Design review of a nanobody against archaeal translation initiation factor 1A

The nanobody covers a surface of archaeal translation initiation factor 1A built from β-strands, their neighbouring loops and a short stretch of helix. Exposed hydrophobic side chains lie there among acidic and basic ones.

Target sequence: MPKKKYKSHEVIEIKDVRVPIEGEVLGVVERMVGNDKLVVNCTDGKTRLARIRGKFKKKVWIRNGDIVLVAPWDFQDDRADIVWRYNEGEVKWLKSRGYLSGLNV

Starting nanobody: EVQLVESGGGLVQPGGSLRLSCVGSGRLTEDYITGWYRQAPGQEPEFLARILSEENIYYADSVKGRFTISRDLAKSTVYLQMDYLKPEDTAVYYCNARRLFTGEEAWGQGTQVTVSS

Backbone model:
């Protein structure tokens, strides 16, 4: 969760929007398919069947059109795990920085 | 909040092997993405590997085939087996844990690996 505060005496203002690291990719949820699986259209041009892991099935509500961060399976690249869901402010930030290029969002 | 402690670094000859361990003070559950990075002097940090589950393990191209990540959830430990070590692998190695869907992230203090004859 990004810290929403400013520490002027340290001259450090951090806007902690999580961005992809190696092995992660952004995408838009196209549709839900069953209990814990989602079809995600990713910024690398691939569509993946992504899952929500473990106890987070009941704690994180993801809807069609949400922007998510996924971690594709190395052996089976058309599969992924969802690792983050972005709120509206974070999506705006990502879009302004060009991270969502290639998605129709 | 989990704290991470690395061990297993040291001096090894080219072609040798080392196994790094990373123990979490709390329980590293399946809720965490755990992984390894390294940083050599004067260089940017480099991602090496992460493990999300037995089905979801990812390696950087630079180490694929030589390094193996694994974990033992019962021992709250993540491992990095490093084989066929080269002088270019000399760096401080850090483990990292990120909890799914939260901002919780932890880094270990690092363990030095030196590959030299």

Every structure and outcome here is a computed prediction, and none is a laboratory measurement. Numbering runs sequentially along each chain, without an antibody scheme.

At the start, the binder's CDR1 lies against target R53, K55 and F56, its CDR2 spans target R51, A71 to D74 and D81, and its CDR3 reaches target E24, F56, V83 and W84. Below, mutated residues belong to the binder and their contact partners to the target.

Step 1 makes S53M and N56L in CDR2, and predicted affinity falls sharply. S53 hydrogen-bonds to target R51, while N56 bonds to D81 and the A71 backbone and rests against W73. The hydrophobic replacements cannot reproduce those bonds, which may be why the variant has no reliable placement on the target. The starting sequence remains the working design.

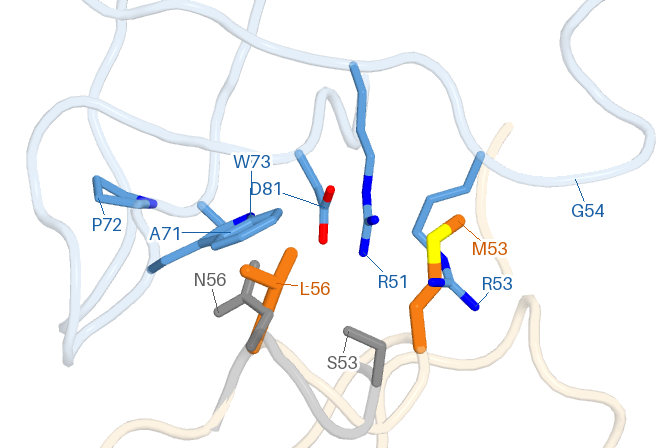
N56L and S53M overlaid on the earlier pose near target R51, A71 and D81, with old side chains gray, new ones orange and target residues blue. These views use one predicted model apiece and draw its polar contacts as dashes; the discussion ignores those that don't recur across predictions.

Step 2 pairs Y58L in CDR2 with G103E in CDR3, and predicted affinity rises. Y58 lies against target E22, G23 and D74, whereas leucine keeps only E22. Glutamate at 103 settles against W84, which glycine only grazes. That added packing could explain the gain, though neither mutation is tested alone. Both enter the working design.

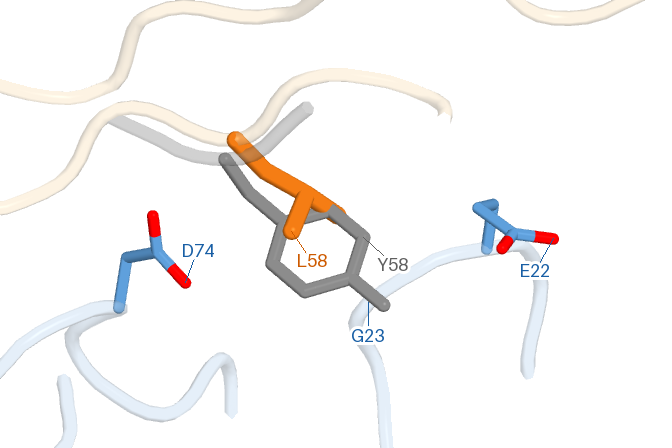
Y58L beside target E22, G23 and D74.

Step 3 combines E55T, N56T and L58W in CDR2 with F101R in CDR3, bringing a large fall in predicted affinity. No dependable binding mode emerges. Threonine cannot keep the salt bridge from E55 to target R51, and is probably too short for the bonds of N56. Arginine also puts a charge where F101 nestles among target F56, V60, I82, V83 and W84.

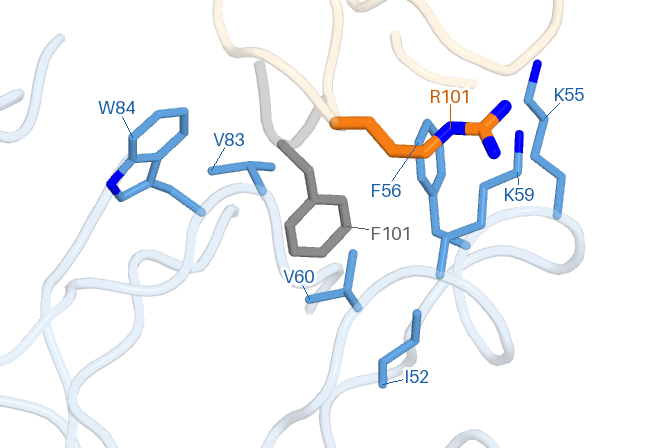
F101R overlaid on the earlier pose among target F56, V60, V83 and W84.

With S53E in CDR2 and R98L in CDR3, step 4 sends predicted affinity steeply down. E53 trades a hydrogen bond to target R51 for salt bridges with R51 and R53, which looks attractive. L98, however, gives up arginine's salt bridge to E24 and its contact with I21. That loss may outweigh the new pairings, or the glutamate may carry a cost of its own.

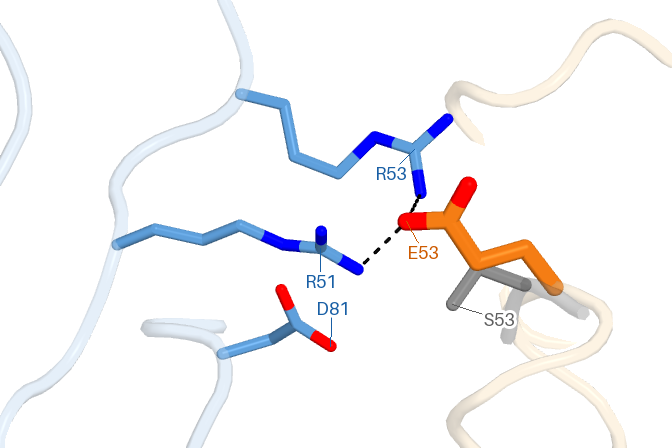
S53E with target R51, R53 and D81.

Step 5 tries E30D, N56R, L58Y and R98L. Predicted affinity falls far, and the binder's position becomes uncertain. The bridge to target E24 is again removed, a long arginine replaces the compact amide beside A71 and D81, and the CDR1 acid facing R53 is shortened. Tyrosine at 58 is tolerated in the starting design, so it is a less likely cause.

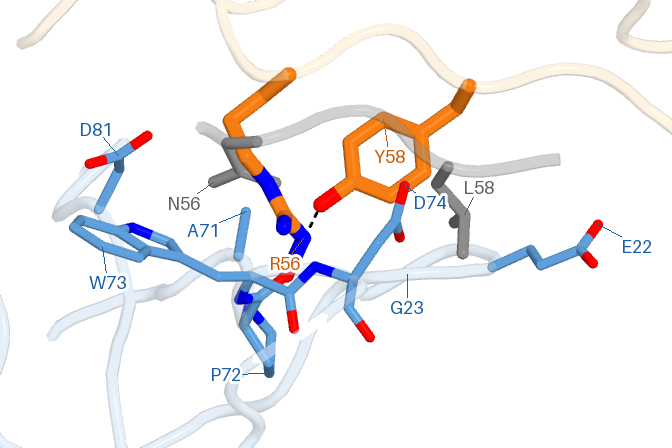
N56R and L58Y near target E22, A71, W73 and D81.

In step 6, R50G, L52Q, N56Y and F101Y together lower predicted affinity greatly. The contacts of R50 are light in the working design, but L52 lies against target R53 and D81, and N56 and F101 both sit in close contact with the surface. The tyrosines may crowd those sites, although without a trustworthy complex this remains a guess.

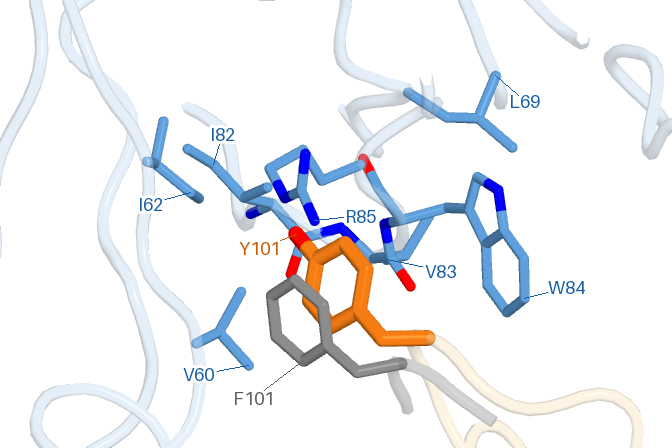
F101Y overlaid on the earlier pose near target V60, I82, V83 and W84.

Step 7 introduces L52I in CDR2 and L100I, F101N and E103Q in CDR3. Predicted affinity rises. I52 stays against target D81 and exchanges packing on R53 for a backbone hydrogen bond to it, while I100 keeps F56 and V83 but leaves R53. N101 gives up some of the ring's hydrophobic contacts, yet still touches F56 and W84, retains the main-chain bond to V83 and adds a bond to the R85 backbone. Q103 remains on W84 and bonds to the D16 backbone.

The new hydrogen bonds plausibly repay the lost packing, even though binder D31 also loses its salt bridge to target K55 and its contact with F56. All four mutations join the working design.

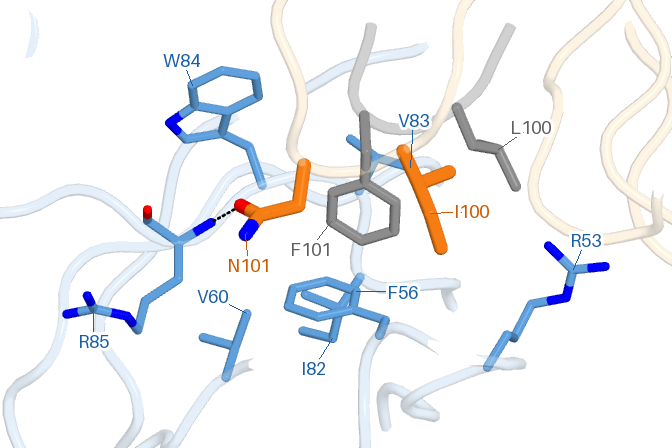
F101N and L100I among target R53, F56, V83, W84 and R85.

Step 8 applies N101F and Q103R, leaving predicted affinity essentially unchanged. The restored ring reaches the target's I52, V60 and I82 but forfeits the bond to R85. R103 keeps the D16 and W84 contacts and adds a salt bridge to E90. Packing and hydrogen bonding may be comparable options at 101, or the two mutations may offset each other. Neither is carried forward.

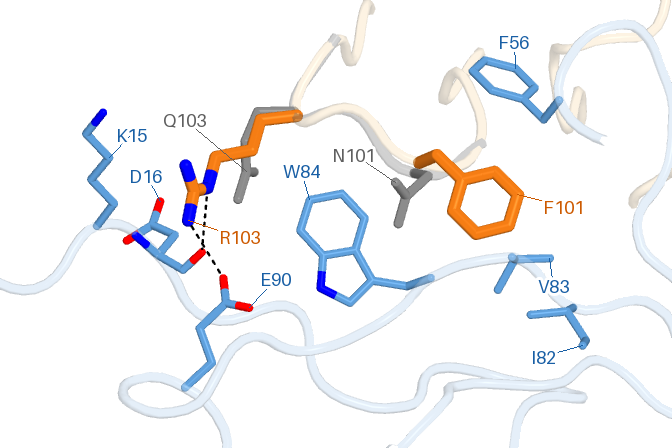
N101F and Q103R with target D16, F56, W84 and E90.

Step 9 places two arginines in CDR2, E55R and N56R, and predicted affinity drops heavily. Position 55 now faces target R51 with a like charge instead of an opposite one. R56 finds P72 and D74 but abandons A71 and D81, and binder S53 loses its bond to R51. The loop appears to shift into an arrangement whose new contacts do not replace the old.

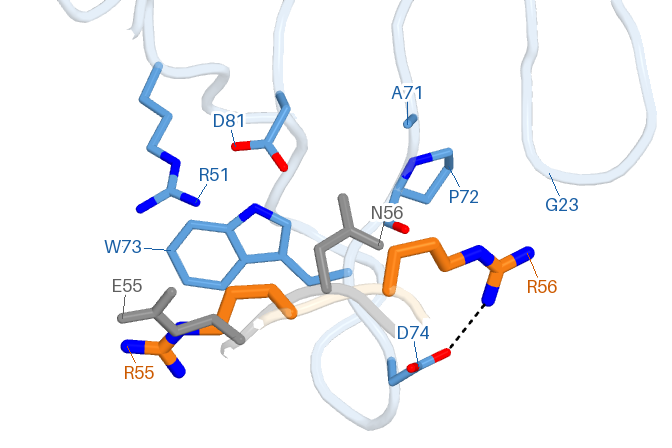
N56R and E55R near target R51, P72, D74 and D81.

E55G and R99L make up step 10, where predicted affinity again falls a long way. L99 removes a CDR3 charge close to target K55, which should help, but makes no lasting contact itself. Glycine at 55 loses the R51 salt bridge and most of the contact with W73, the more obvious cost. Binder I100 also comes away from target V83.

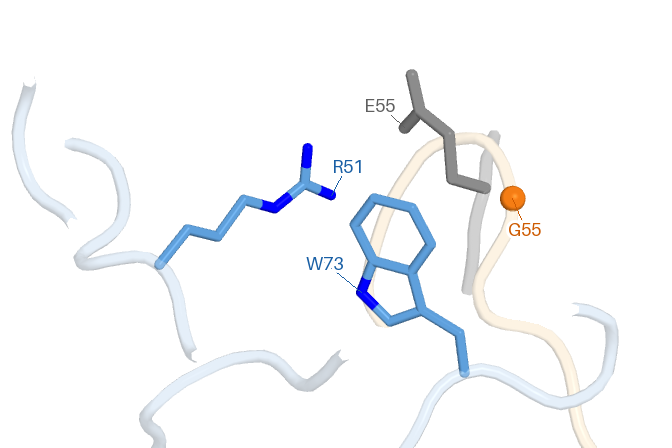
E55G beside target R51 and W73.

Step 11, with I57S and N101G, produces a steep fall in predicted affinity. CDR2 position 57 only brushes target D74 with either side chain. G101 keeps the main-chain bond to V83 but loses F56, W84 and R85, and binder Q103 lets go of D16. This suggests that backbone pairing at 101 needs a side chain to support it.

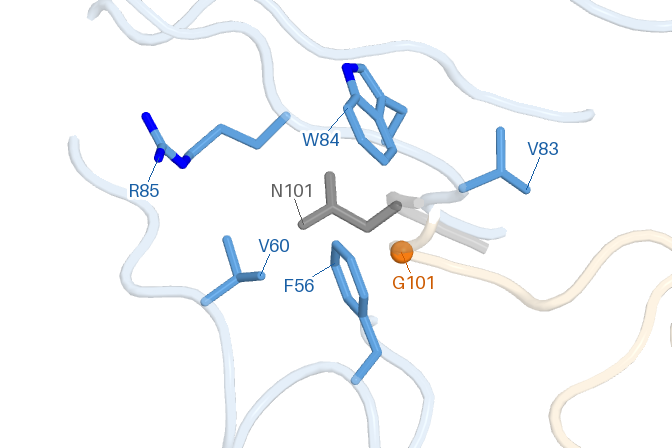
N101G with target F56, V83, W84 and R85.

Step 12 brings E30D, I52N, E55D and N101L. Predicted affinity falls sharply, and no well-defined complex results. The aspartates preserve charge but shorten its reach, which could matter between position 55 and target R51. N52 puts a polar group where isoleucine lies on D81, and leucine's side chain cannot bond to R85. Their separate effects are unknown.

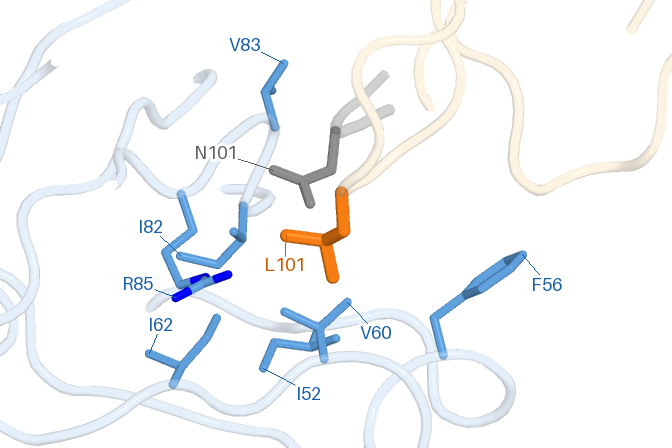
N101L among target F56, V60, V83 and R85.

After E30W, D31Q, N56V and E105H in step 13, predicted affinity is far lower. The variant cannot be placed reliably, so only the old contacts offer clues. D31 hardly reaches target K55, E105 has no steady partner, and E30 bonds to R53 through backbone. Losing the N56 bonds to A71 and D81 is the clearest suspect, though the bulky tryptophan could contribute.

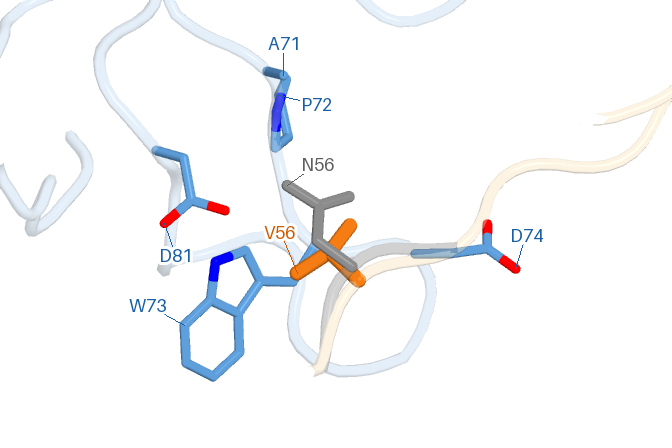
N56V overlaid on the earlier pose beside target A71, W73 and D81.

Step 14 tests I52A, I57Y, L58E and N101E, and the fall in predicted affinity is large. Alanine shrinks the side chain lying on target D81, E58 brings an acid toward E22, and E101 sets a charge beside F56 and W84. Each is a plausible penalty, but the binding geometry is too uncertain to choose among them.

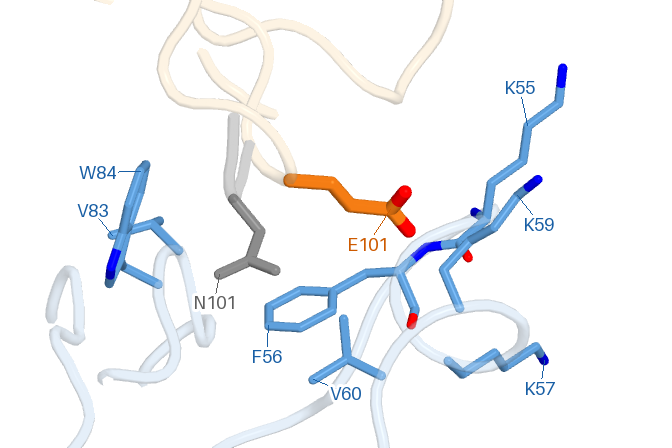
N101E overlaid on the earlier pose near target F56, V83 and W84.

Step 15 makes I33Y in CDR1 and Q103M in CDR3. Predicted affinity falls, though less severely. Y33 keeps the contact with target V83 and adds hydrogen bonds to R18 and E24. M103 touches D16 and W84 but loses the bond to the D16 backbone, and binder R99 now sits near the like charge of target K59. These costs seem to exceed whatever tyrosine adds.

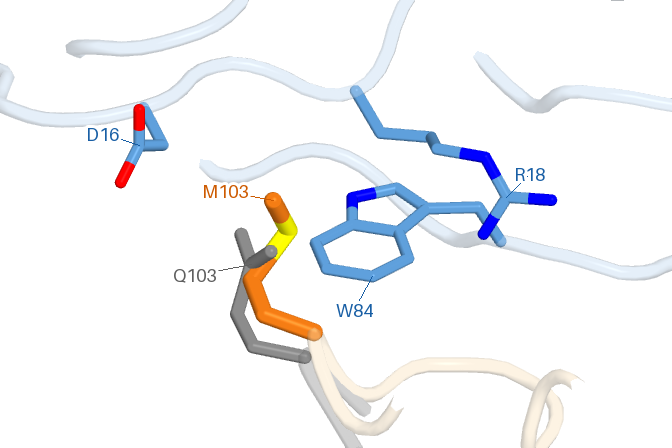
Q103M with target D16, R18 and W84.

In step 16, D31N, I57Y, R98S and E105T cut predicted affinity deeply and leave the complex unresolved. Of the original residues, only R98 is firmly engaged, lying along target R18 and pairing with E24. Serine has neither its length nor its charge, making that mutation the likeliest cause.

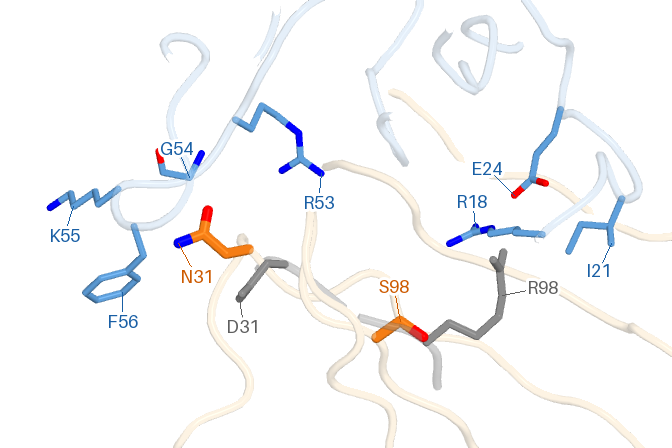
D31N and R98S near target R18, E24 and K55.

Step 17 combines E30Y, R99Q, T102W and Q103R, and predicted affinity falls substantially. Y30 keeps the backbone bond to target R53 and touches G54, Q99 removes a like charge near K55, W102 meets K59 where threonine only skims W84, and R103 adds the E90 salt bridge. These contacts look favorable and do not explain the result.

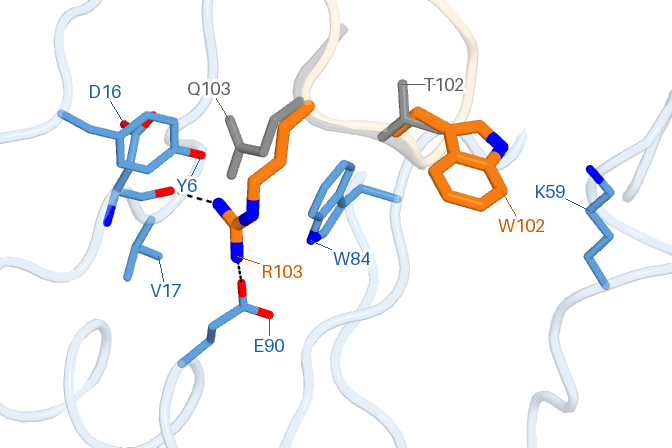
Q103R and T102W with target D16, K59, W84 and E90.

Step 18 changes CDR3 through R98G and E105L. Predicted affinity plunges, with no convincing placement of the binder. Because E105 has no stable target contact, the result points toward R98 and its bridge to E24, despite the nearby positive charge of R18. Glycine may also loosen the loop.

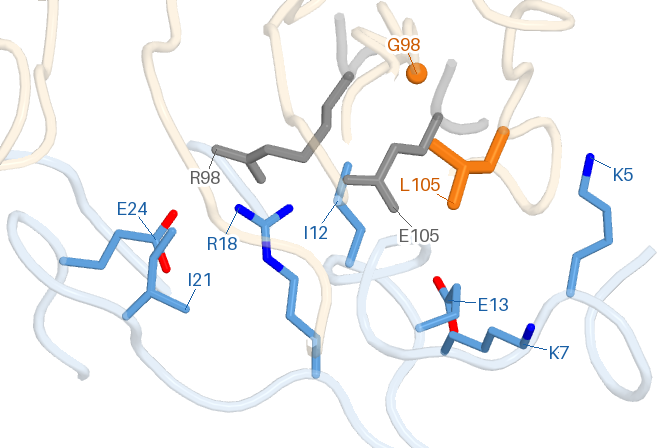
R98G and E105L near target R18, I21 and E24.

Step 19 makes I33M, E55L, N56V and L58Y, and predicted affinity falls by a wide margin. M33 stays on target V83, L55 lies against W73 and F75 with a main-chain bond to D74, V56 covers A71 to W73, and Y58 touches E22 and G23. Gone are the R51 salt bridge, the hydrogen bonds to A71 and D81, and the bond from binder N101 to R85. Extra hydrophobic contact appears a poor substitute for these polar links.

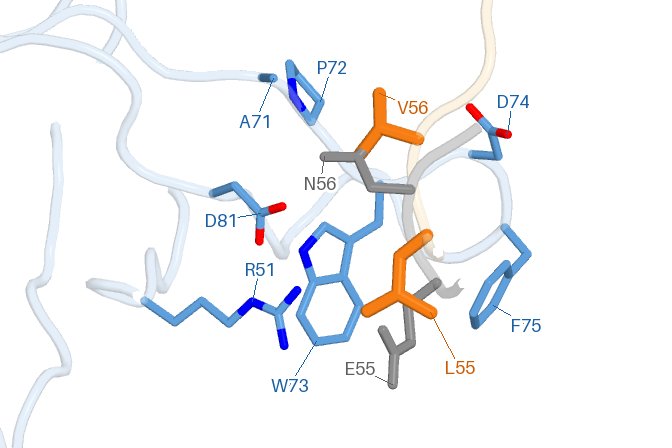
N56V and E55L among target R51, A71, W73, F75 and D81.

The best design overall is the working design from step 7, which differs from the start by L52I, Y58L, L100I, F101N and G103Q. Its predicted affinity is far above that of the starting nanobody, and its interface is modelled with confidence.

Final nanobody: EVQLVESGGGLVQPGGSLRLSCVGSGRLTEDYITGWYRQAPGQEPEFLARIISEENILYADSVKGRFTISRDLAKSTVYLQMDYLKPEDTAVYYCNARRINTQEEAWGQGTQVTVSS

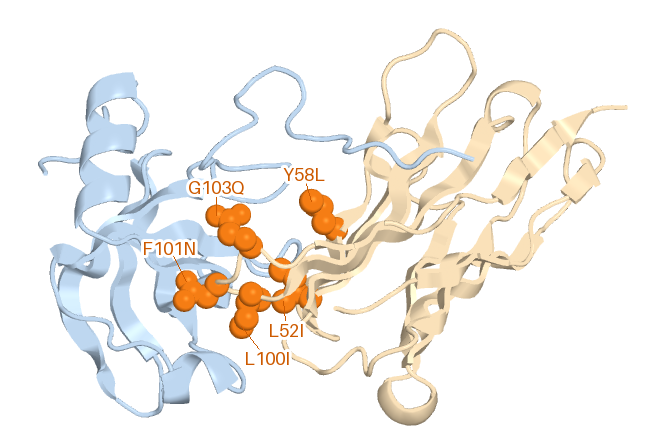
The whole final complex, with the target pale blue, the binder pale orange and side chains that differ from the start as orange spheres.

The predictions favor a binder that keeps a precise polar pattern in CDR2: S53 and E55 directed at target R51, and N56 bonding to target A71 and D81 beside W73. They also favor R98 in CDR3, paired with target E24. Every variant that changes binder position 55, 56 or 98 falls sharply in predicted affinity, although each carries other mutations too. Around these residues, medium aliphatic side chains suit binder positions 33, 52, 58 and 100.

At binder position 101, the predictions favor main-chain pairing with target V83, supported by either an asparagine that bonds to the R85 backbone or a phenylalanine that fills the hydrophobic patch. At 103 they favor a long polar side chain lying on target W84, preferably one able to bond to the D16 backbone. They disfavor combinations that make the polar CDR2 positions hydrophobic or positive, shorten E55, strip R98, make position 52 small or polar, or put glycine or a charge at 101. On this surface, added salt bridges and packing do not reliably raise predicted affinity, so the safer course is to preserve the existing polar links and build around them.